The starting design is a nanobody modelled against a phage protein from Streptococcus. Every structure and every effect on binding described here is a computer prediction, with no laboratory measurement behind it.

Target: MHDSIENWEQAPKHAHSTMNNLLLKAVTDRNAKQLREERGGYNGIDSLTSDELEQYQAFEDMVIAMIGLNMSYQEIKAMAFRNKKTRQRSA

Starting nanobody: QVQLQESGGGLVQPGGSLRLSCAASGDISGFPLLGWYRQSPGKQRELVATIPIDGNSRHVYSVKGRFTISRENAKNAWYLQMNSLKPEDTGVYYCHAFSVLPPSSWGQGTQVTVSS

Co-folded model of the target and the binder:
Amino acid sequence: MHDSIENWEQAPKHAHSTMNNLLLKAVTDRNAKQLREERGGYNGIDSLTSDELEQYQAFEDMVIAMIGLNMSYQEIKAMAFRNKKTRQRSA
Amino acid sequence: QVQLQESGGGLVQPGGSLRLSCAASGDISGFPLLGWYRQSPGKQRELVATIPIDGNSRHVYSVKGRFTISRENAKNAWYLQMNSLKPEDTGVYYCHAFSVLPPSSWGQGTQVTVSS
Repeated sequence: MHDSIENWEQAPKHAHSTMNNLLLKAVTDRNAKQLREERGGYNGIDSLTSDELEQYQAFEDMVIAMIGLNMSYQEIKAMAFRNKKTRQRSA
Repeated sequence: QVQLQESGGGLVQPGGSLRLSCAASGDISGFPLLGWYRQSPGKQRELVATIPIDGNSRHVYSVKGRFTISRENAKNAWYLQMNSLKPEDTGVYYCHAFSVLPPSSWGQGTQVTVSS
């Protein structure tokens, strides 16, 4: 993801941390700060379970594709959280 | 889980056209993003085009105006129409369904060869 952000014309402010927190929030409903506080660790990513890390990597691949096509941060965020609509989150 | 199968590849002359199809074993309306990738010999797999479930399709610059991605949710399928093909388009083309919750799905690939 780092290389994709460097070429991204529509990158948000603090793009690296913003996008890492987007990925973490999509997978865990937590940002890096919350994960460190709740689970320990150093950067949030290091506290993910094996299943969570697999989902993080799959979601990262999707985001890299969208950045490579010069999508805006808002478009990427909207896509990332579409699967979290109330109907699909009933569990 | 969803299994994907590509079809429509083959040998074609420069300037020719092919239509690639991706058939999914199940409902694709739950995947926020569908795409096509390609891999040329000795290169990494690269993105070609994506189509979101509720937005406009996007294509990489090298194929813009020549390739068109489309989807048919009712048939659990999406397509890549490839026009004005060039030798540099040669490679194995993979369809892909992006997911956040279940693992993303890949097809096995279909060979496209553009040769005079």

Numbering runs sequentially along each chain, not by an antibody scheme. The nanobody lies across a largely helical surface. Its CDR3 residues F98 and V100 cover the target's F59, D61, M62 and A65, and framework L47 rests on target A65 and L69. CDR1 meets target M62 and N83, while in CDR2, D54 and R58 form salt bridges with target R82 and E75.

Problem: If the binder carried S104G, would its predicted binding get stronger?

Solution: No, it would stay about the same. Neither serine nor glycine at this CDR3 position touches the target steadily. The starting design stays.

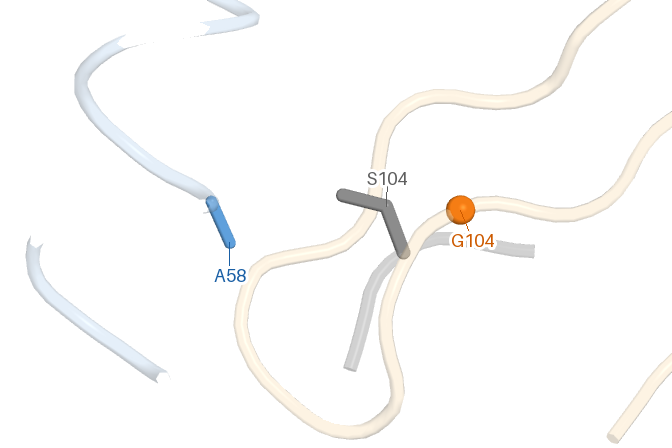
S104G near target A58, with the old side chain gray, the new one orange and target residues blue. Throughout, dashed lines are the polar contacts of just the one model drawn; the text follows the consensus of the predictions, so the two can differ.

Problem: Does F31Y+I53S+L101N+S104F compromise recognition of the target?

Solution: Yes, predicted recognition is compromised, and the mutant is dropped. Previously, I53 in CDR2 lay against target R82, L101 in CDR3 grazed target Q55, and F31 and S104 had no steady partners. The mutant cannot be placed reliably, so contacts cannot tell us which change matters.

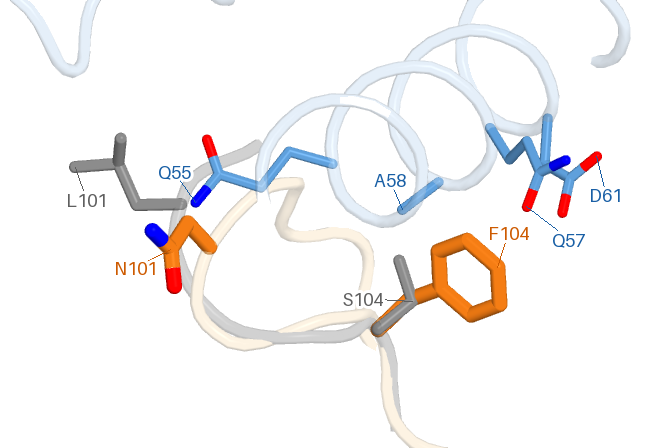
L101N and S104F laid onto the earlier pose, with target Q55, Q57, A58 and D61.

Problem: Is P32Q+L33A+I53D+R58K tolerated without loss of affinity?

Solution: Yes, and predicted affinity even improves greatly, as the binder shifts its pose. In CDR1, P32 leaned on target N83, whereas Q32 hydrogen-bonds to the backbone of target M79 and A80. The small A33 only brushes target M62, where leucine sat firmly. In CDR2, D53 turns a nonpolar contact with target R82 into a salt bridge and hydrogen-bonds to target N83, while K58 keeps the bridge to target E75.

Better-matched polar groups may explain the gain, but no single change can take the credit. All four are carried forward.

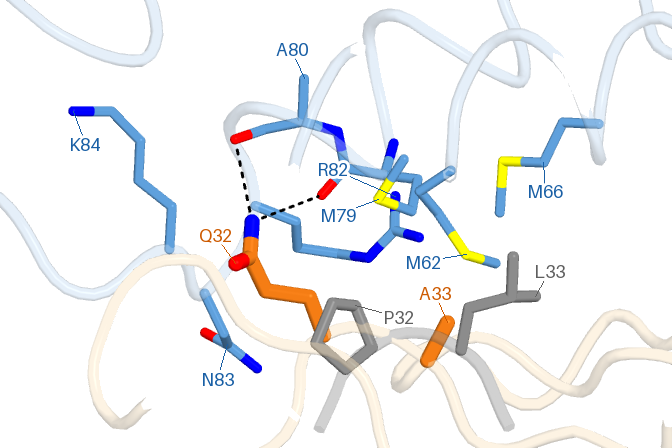
P32Q and L33A with target M62, M66, M79, A80, R82, N83 and K84.

Problem: Does the P52L mutant retain less affinity than the best design so far?

Solution: No, it is predicted to hold more, and L52 is kept. The CDR2 proline only skimmed target R82, while leucine reaches lightly toward target M66, M71 and M79. A longer, more flexible side chain probably fits this methionine patch better.

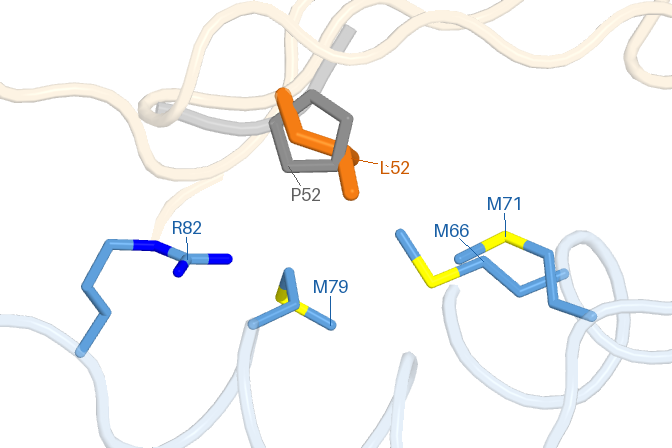
P52L with target M66, M71, M79 and R82.

Problem: Does Q32A+T50E+D54S+F98Y weaken binding?

Solution: Yes, by a large predicted margin, and no dependable pose emerges. The changes remove the amide Q32 used for backbone hydrogen bonds and the charge D54 offered target R82. They also put an acid near target M62 and L69 and add a hydroxyl to a ring that sat among target F59, M62 and M79. Any of these could hurt, and none is kept.

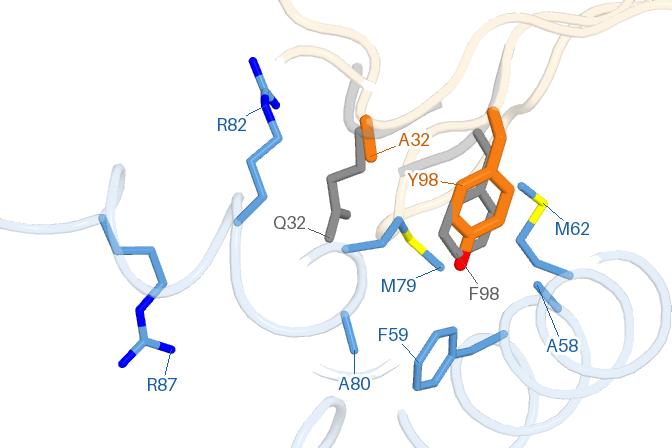
F98Y and Q32A with target A58, F59, M62, M79, A80, R82 and R87.

Problem: Would adding P102R+S104Q make binding stronger?

Solution: Yes, the model expects stronger binding, and both CDR3 changes stay. Neither old residue touched the target steadily; R102 still does not, and Q104 just grazes target A58. The binder's F98 trades target M79 for A58. The loop may settle differently, but the contacts do not really explain the gain.

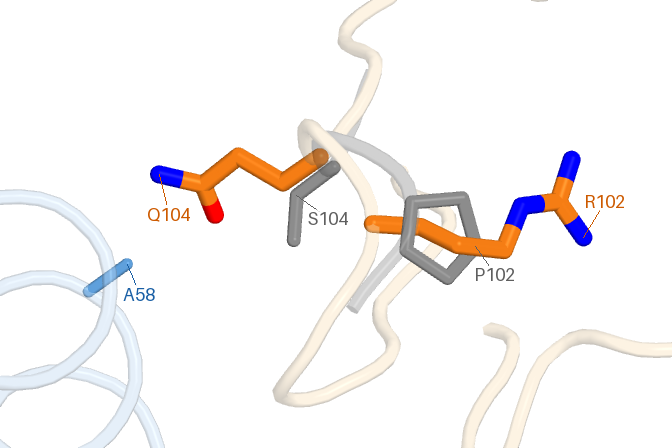
P102R and S104Q with target A58.

Problem: Does L52E compromise recognition?

Solution: No, predicted recognition is essentially unaffected. Glutamate lies against target M79 as leucine did and adds a salt bridge to target R82. That arginine already pairs with the binder's D53 and D54, so more negative charge may have little to offer. L52 stays.

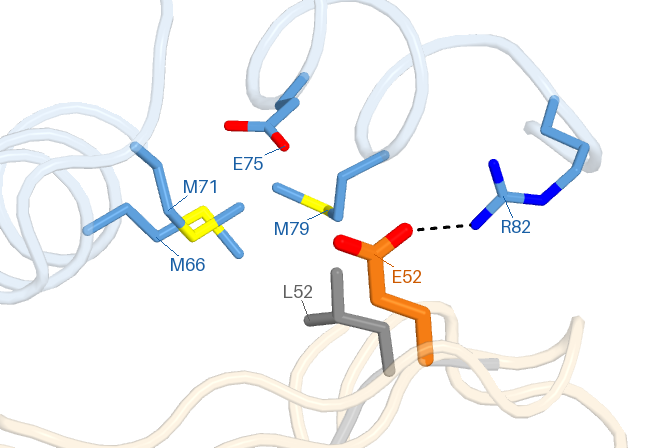
L52E with target M66, M71, E75, M79 and R82.

Problem: Can the binder take Q32I+T50W without losing affinity?

Solution: No, much of the predicted affinity is lost. I32 still touches target M79, but lacks glutamine's hydrogen bonds to the backbone. In CDR2, W50 spreads over target M62, A65, M66 and L69, a patch threonine hardly reached, while framework Y37 and L47 lose target A65. Lost hydrogen bonds, crowding or both could be responsible, and the pair is discarded.

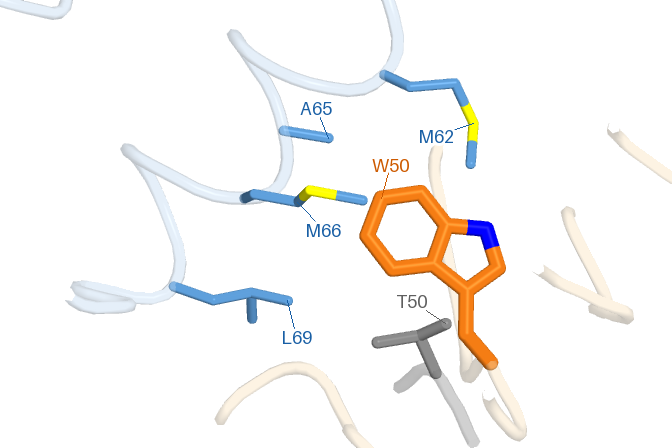
T50W with target M62, A65, M66 and L69.

Problem: Does the F98M mutant hold less affinity than the best design so far?

Solution: Yes, it is predicted to hold less. Phenylalanine covers target A58, F59 and M62, while methionine reaches only F59 and M62. A broad, rigid ring seems to suit this helical face better than a flexible chain, so F98 stays.

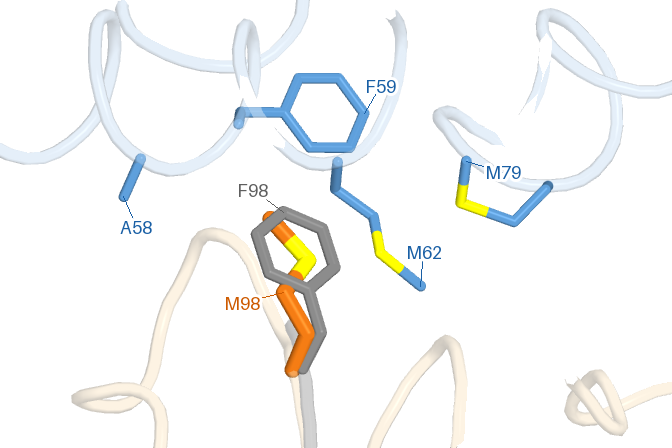
F98M with target A58, F59, M62 and M79.

Problem: Does Q32K+D53S+K58Y+P103R weaken binding?

Solution: Yes, in the model it does. K32 loses the backbone hydrogen bonds, S53 the salt bridge to target R82, and Y58 the bridge to target E75. In CDR3, R103 finds a bridge to target E54 where proline had no partner, which evidently does not make up the difference. The mutant is set aside.

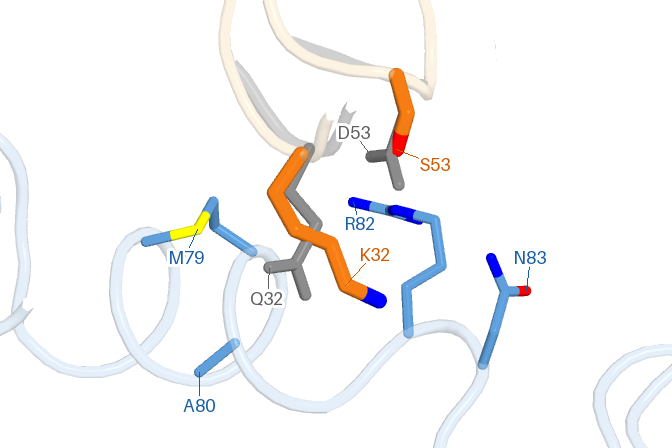
Q32K and D53S with target M79, A80, R82 and N83.

Problem: If the binder carried D53S+K58Y+F98V+L101N, would it bind more strongly?

Solution: No, predicted binding would weaken instead. S53 and Y58 swap their salt bridges for hydrogen bonds to target N83 and E75, respectively. V98 keeps only target M62, and N101 gives up leucine's contact with target R87. Losing the ring is a plausible cause, given F98M, but it is not isolated here. Nothing carries forward.

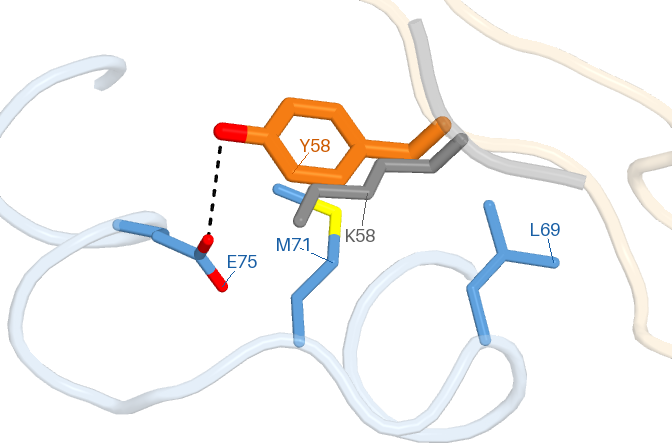
K58Y with target L69, M71 and E75.

Problem: Does K58I compromise recognition of the target?

Solution: Yes, severely, according to the prediction. Lysine lay along target M71 and ended in a salt bridge with target E75. Isoleucine meets target M66 instead, the pose shifts, and the binder's Q32 loses its bonds to the backbone of target M79 and A80. A short, branched, nonpolar side chain appears unable to secure this edge, so K58 stays.

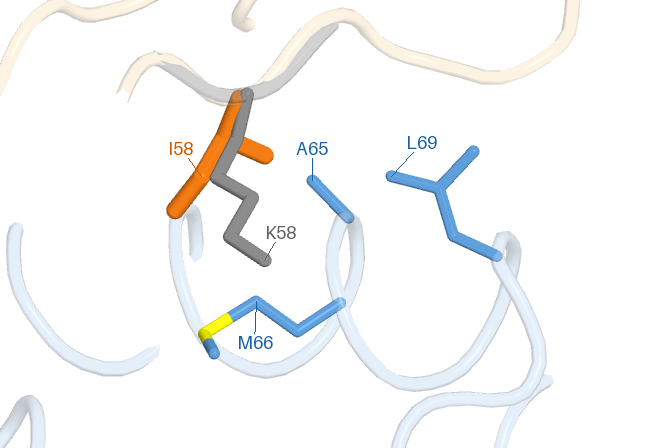
K58I with the old binder laid onto the new pose, beside target A65, M66 and L69.

Problem: Is F98A tolerated without loss of affinity?

Solution: No, predicted affinity falls. Alanine touches target M62 but leaves target A58 and F59, and a new hydrogen bond from the binder's Q104 to the backbone of target A58 does not compensate. Again the ring's coverage seems to matter, and F98 remains.

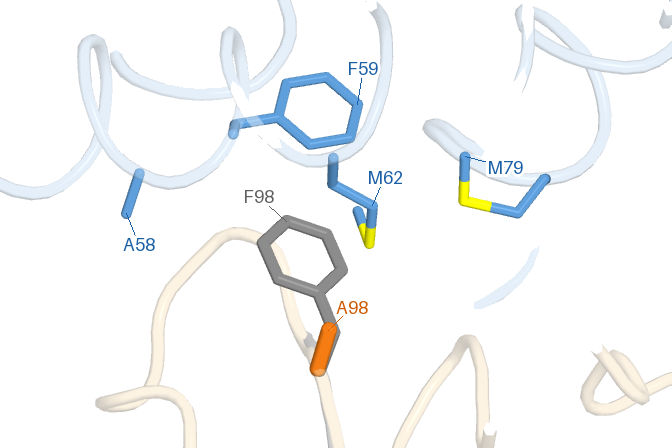
F98A with target A58, F59, M62 and M79.

Problem: Does K58Y alone leave less affinity than the best design so far?

Solution: No, predicted affinity is about the same. Tyrosine still lies against target M71 and replaces the salt bridge to target E75 with a hydrogen bond. Set beside K58I, this suggests the position needs reach and a polar tip more than a charge. With no gain, lysine stays.

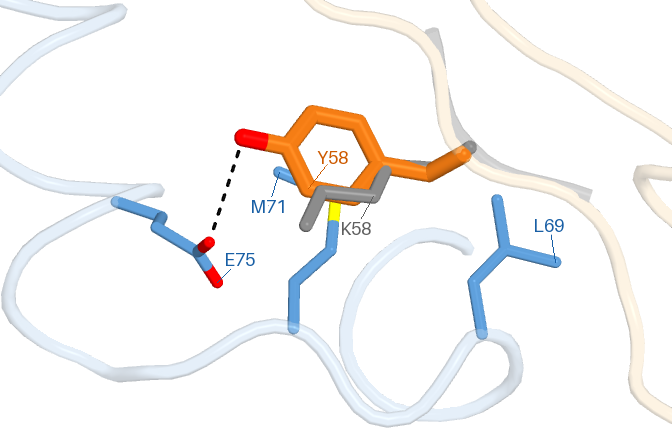
K58Y with target L69, M71 and E75.

Problem: Does L34G+Q104S weaken binding?

Solution: Yes, modelled binding weakens, and both changes are dropped. Position 34 in CDR1 has no steady target contact either way, and S104 loses a faint one with target A58. The binder's Y37 and F98 also slip off target A65 and A58, respectively. Glycine may loosen the nanobody's own structure, but the contacts leave the cause open.

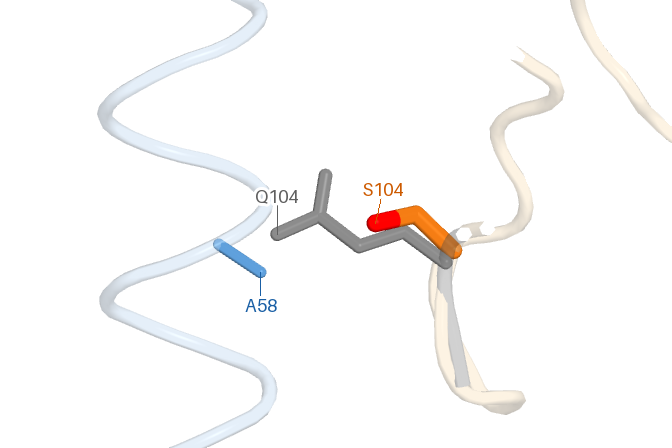
Q104S with target A58.

Problem: Would D54V make binding stronger?

Solution: No, it is expected to weaken, so D54 stays. Aspartate both rested against target R82 and formed a salt bridge with it, whereas valine touches target A78. The pose shifts, and the binder's K58 loses target M71 and E75. The acid probably helps hold CDR2 in position.

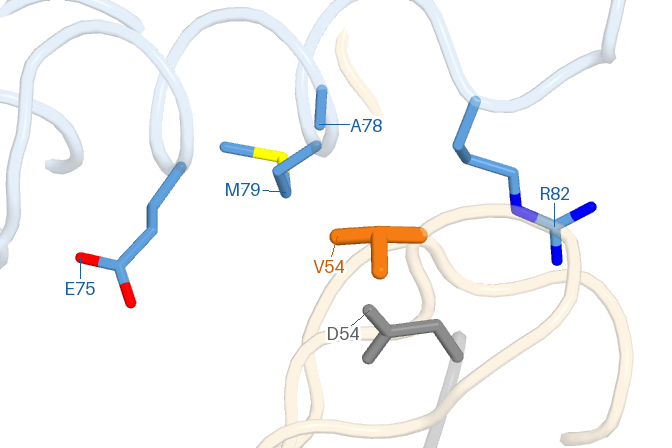
D54V with target E75, A78, M79 and R82.

Problem: Does D53S alone compromise recognition?

Solution: No, predicted recognition is about unchanged, and D53 stays. Serine gives up the salt bridge and only brushes target R82 and N83, while the binder's Q32 gains a hydrogen bond to the backbone of target R82. D53S and K58Y are thus each harmless alone, which points suspicion at the other changes in the mutants that combined them, though their joint effect is untested.

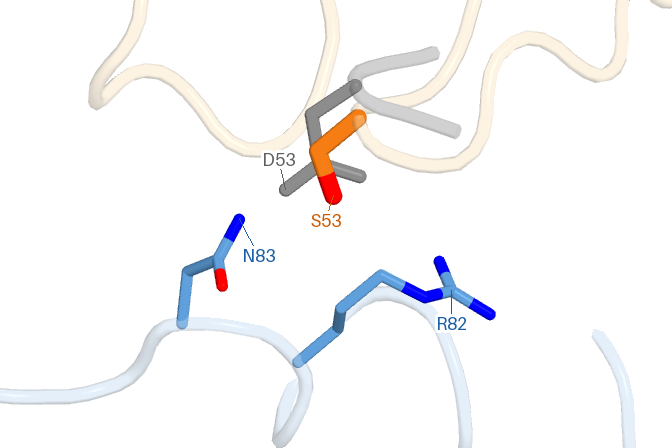
D53S with target R82 and N83.

The best design overall carries P32Q+L33A+P52L+I53D+R58K+P102R+S104Q. It is predicted to bind far better than the start, with a confidently modelled interface.

Final nanobody: QVQLQESGGGLVQPGGSLRLSCAASGDISGFQALGWYRQSPGKQRELVATILDDGNSKHVYSVKGRFTISRENAKNAWYLQMNSLKPEDTGVYYCHAFSVLRPQSWGQGTQVTVSS

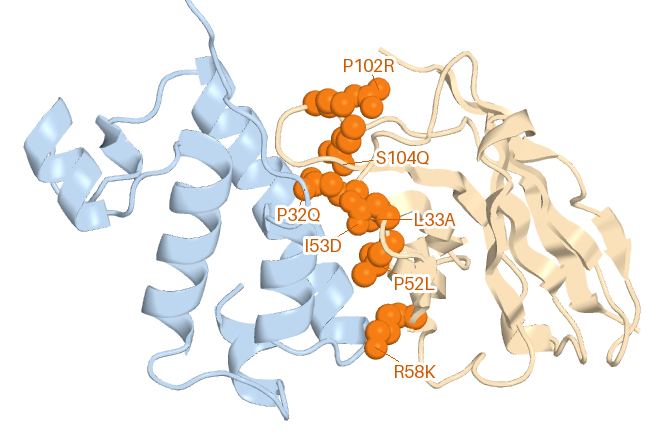
The final complex, with the target pale blue, the binder pale orange and side chains that differ from the start as orange spheres.

For this target, the predictions favor a nonpolar center held by polar anchors. In the center, they favor phenylalanine at binder position 98 over target A58, F59 and M62. Position 52 does better with a longer side chain than proline beside target M79, whether leucine or glutamate. Around them, the binder's Y37, L47 and V60 cover target A65 and L69, and V100 meets target A26, V27 and F59.

At the edges, the predictions favor aspartate at binder position 54 facing target R82, and a long, polar-tipped lysine or tyrosine at 58 spanning target M71 and E75. Glutamine at 32, bonded to the backbone of target M79 and A80, also looks valuable: every mutant replacing it fares worse, though always with other changes present. R102 and Q104 help as a pair for unclear reasons, and position 53 accepts serine as well as aspartate.

The changes to avoid are smaller side chains at binder position 98, branched nonpolar ones at 54 or 58 and, less certainly, bulk or charge at 50. Extra salt bridges to target R82 bring no evident predicted gain.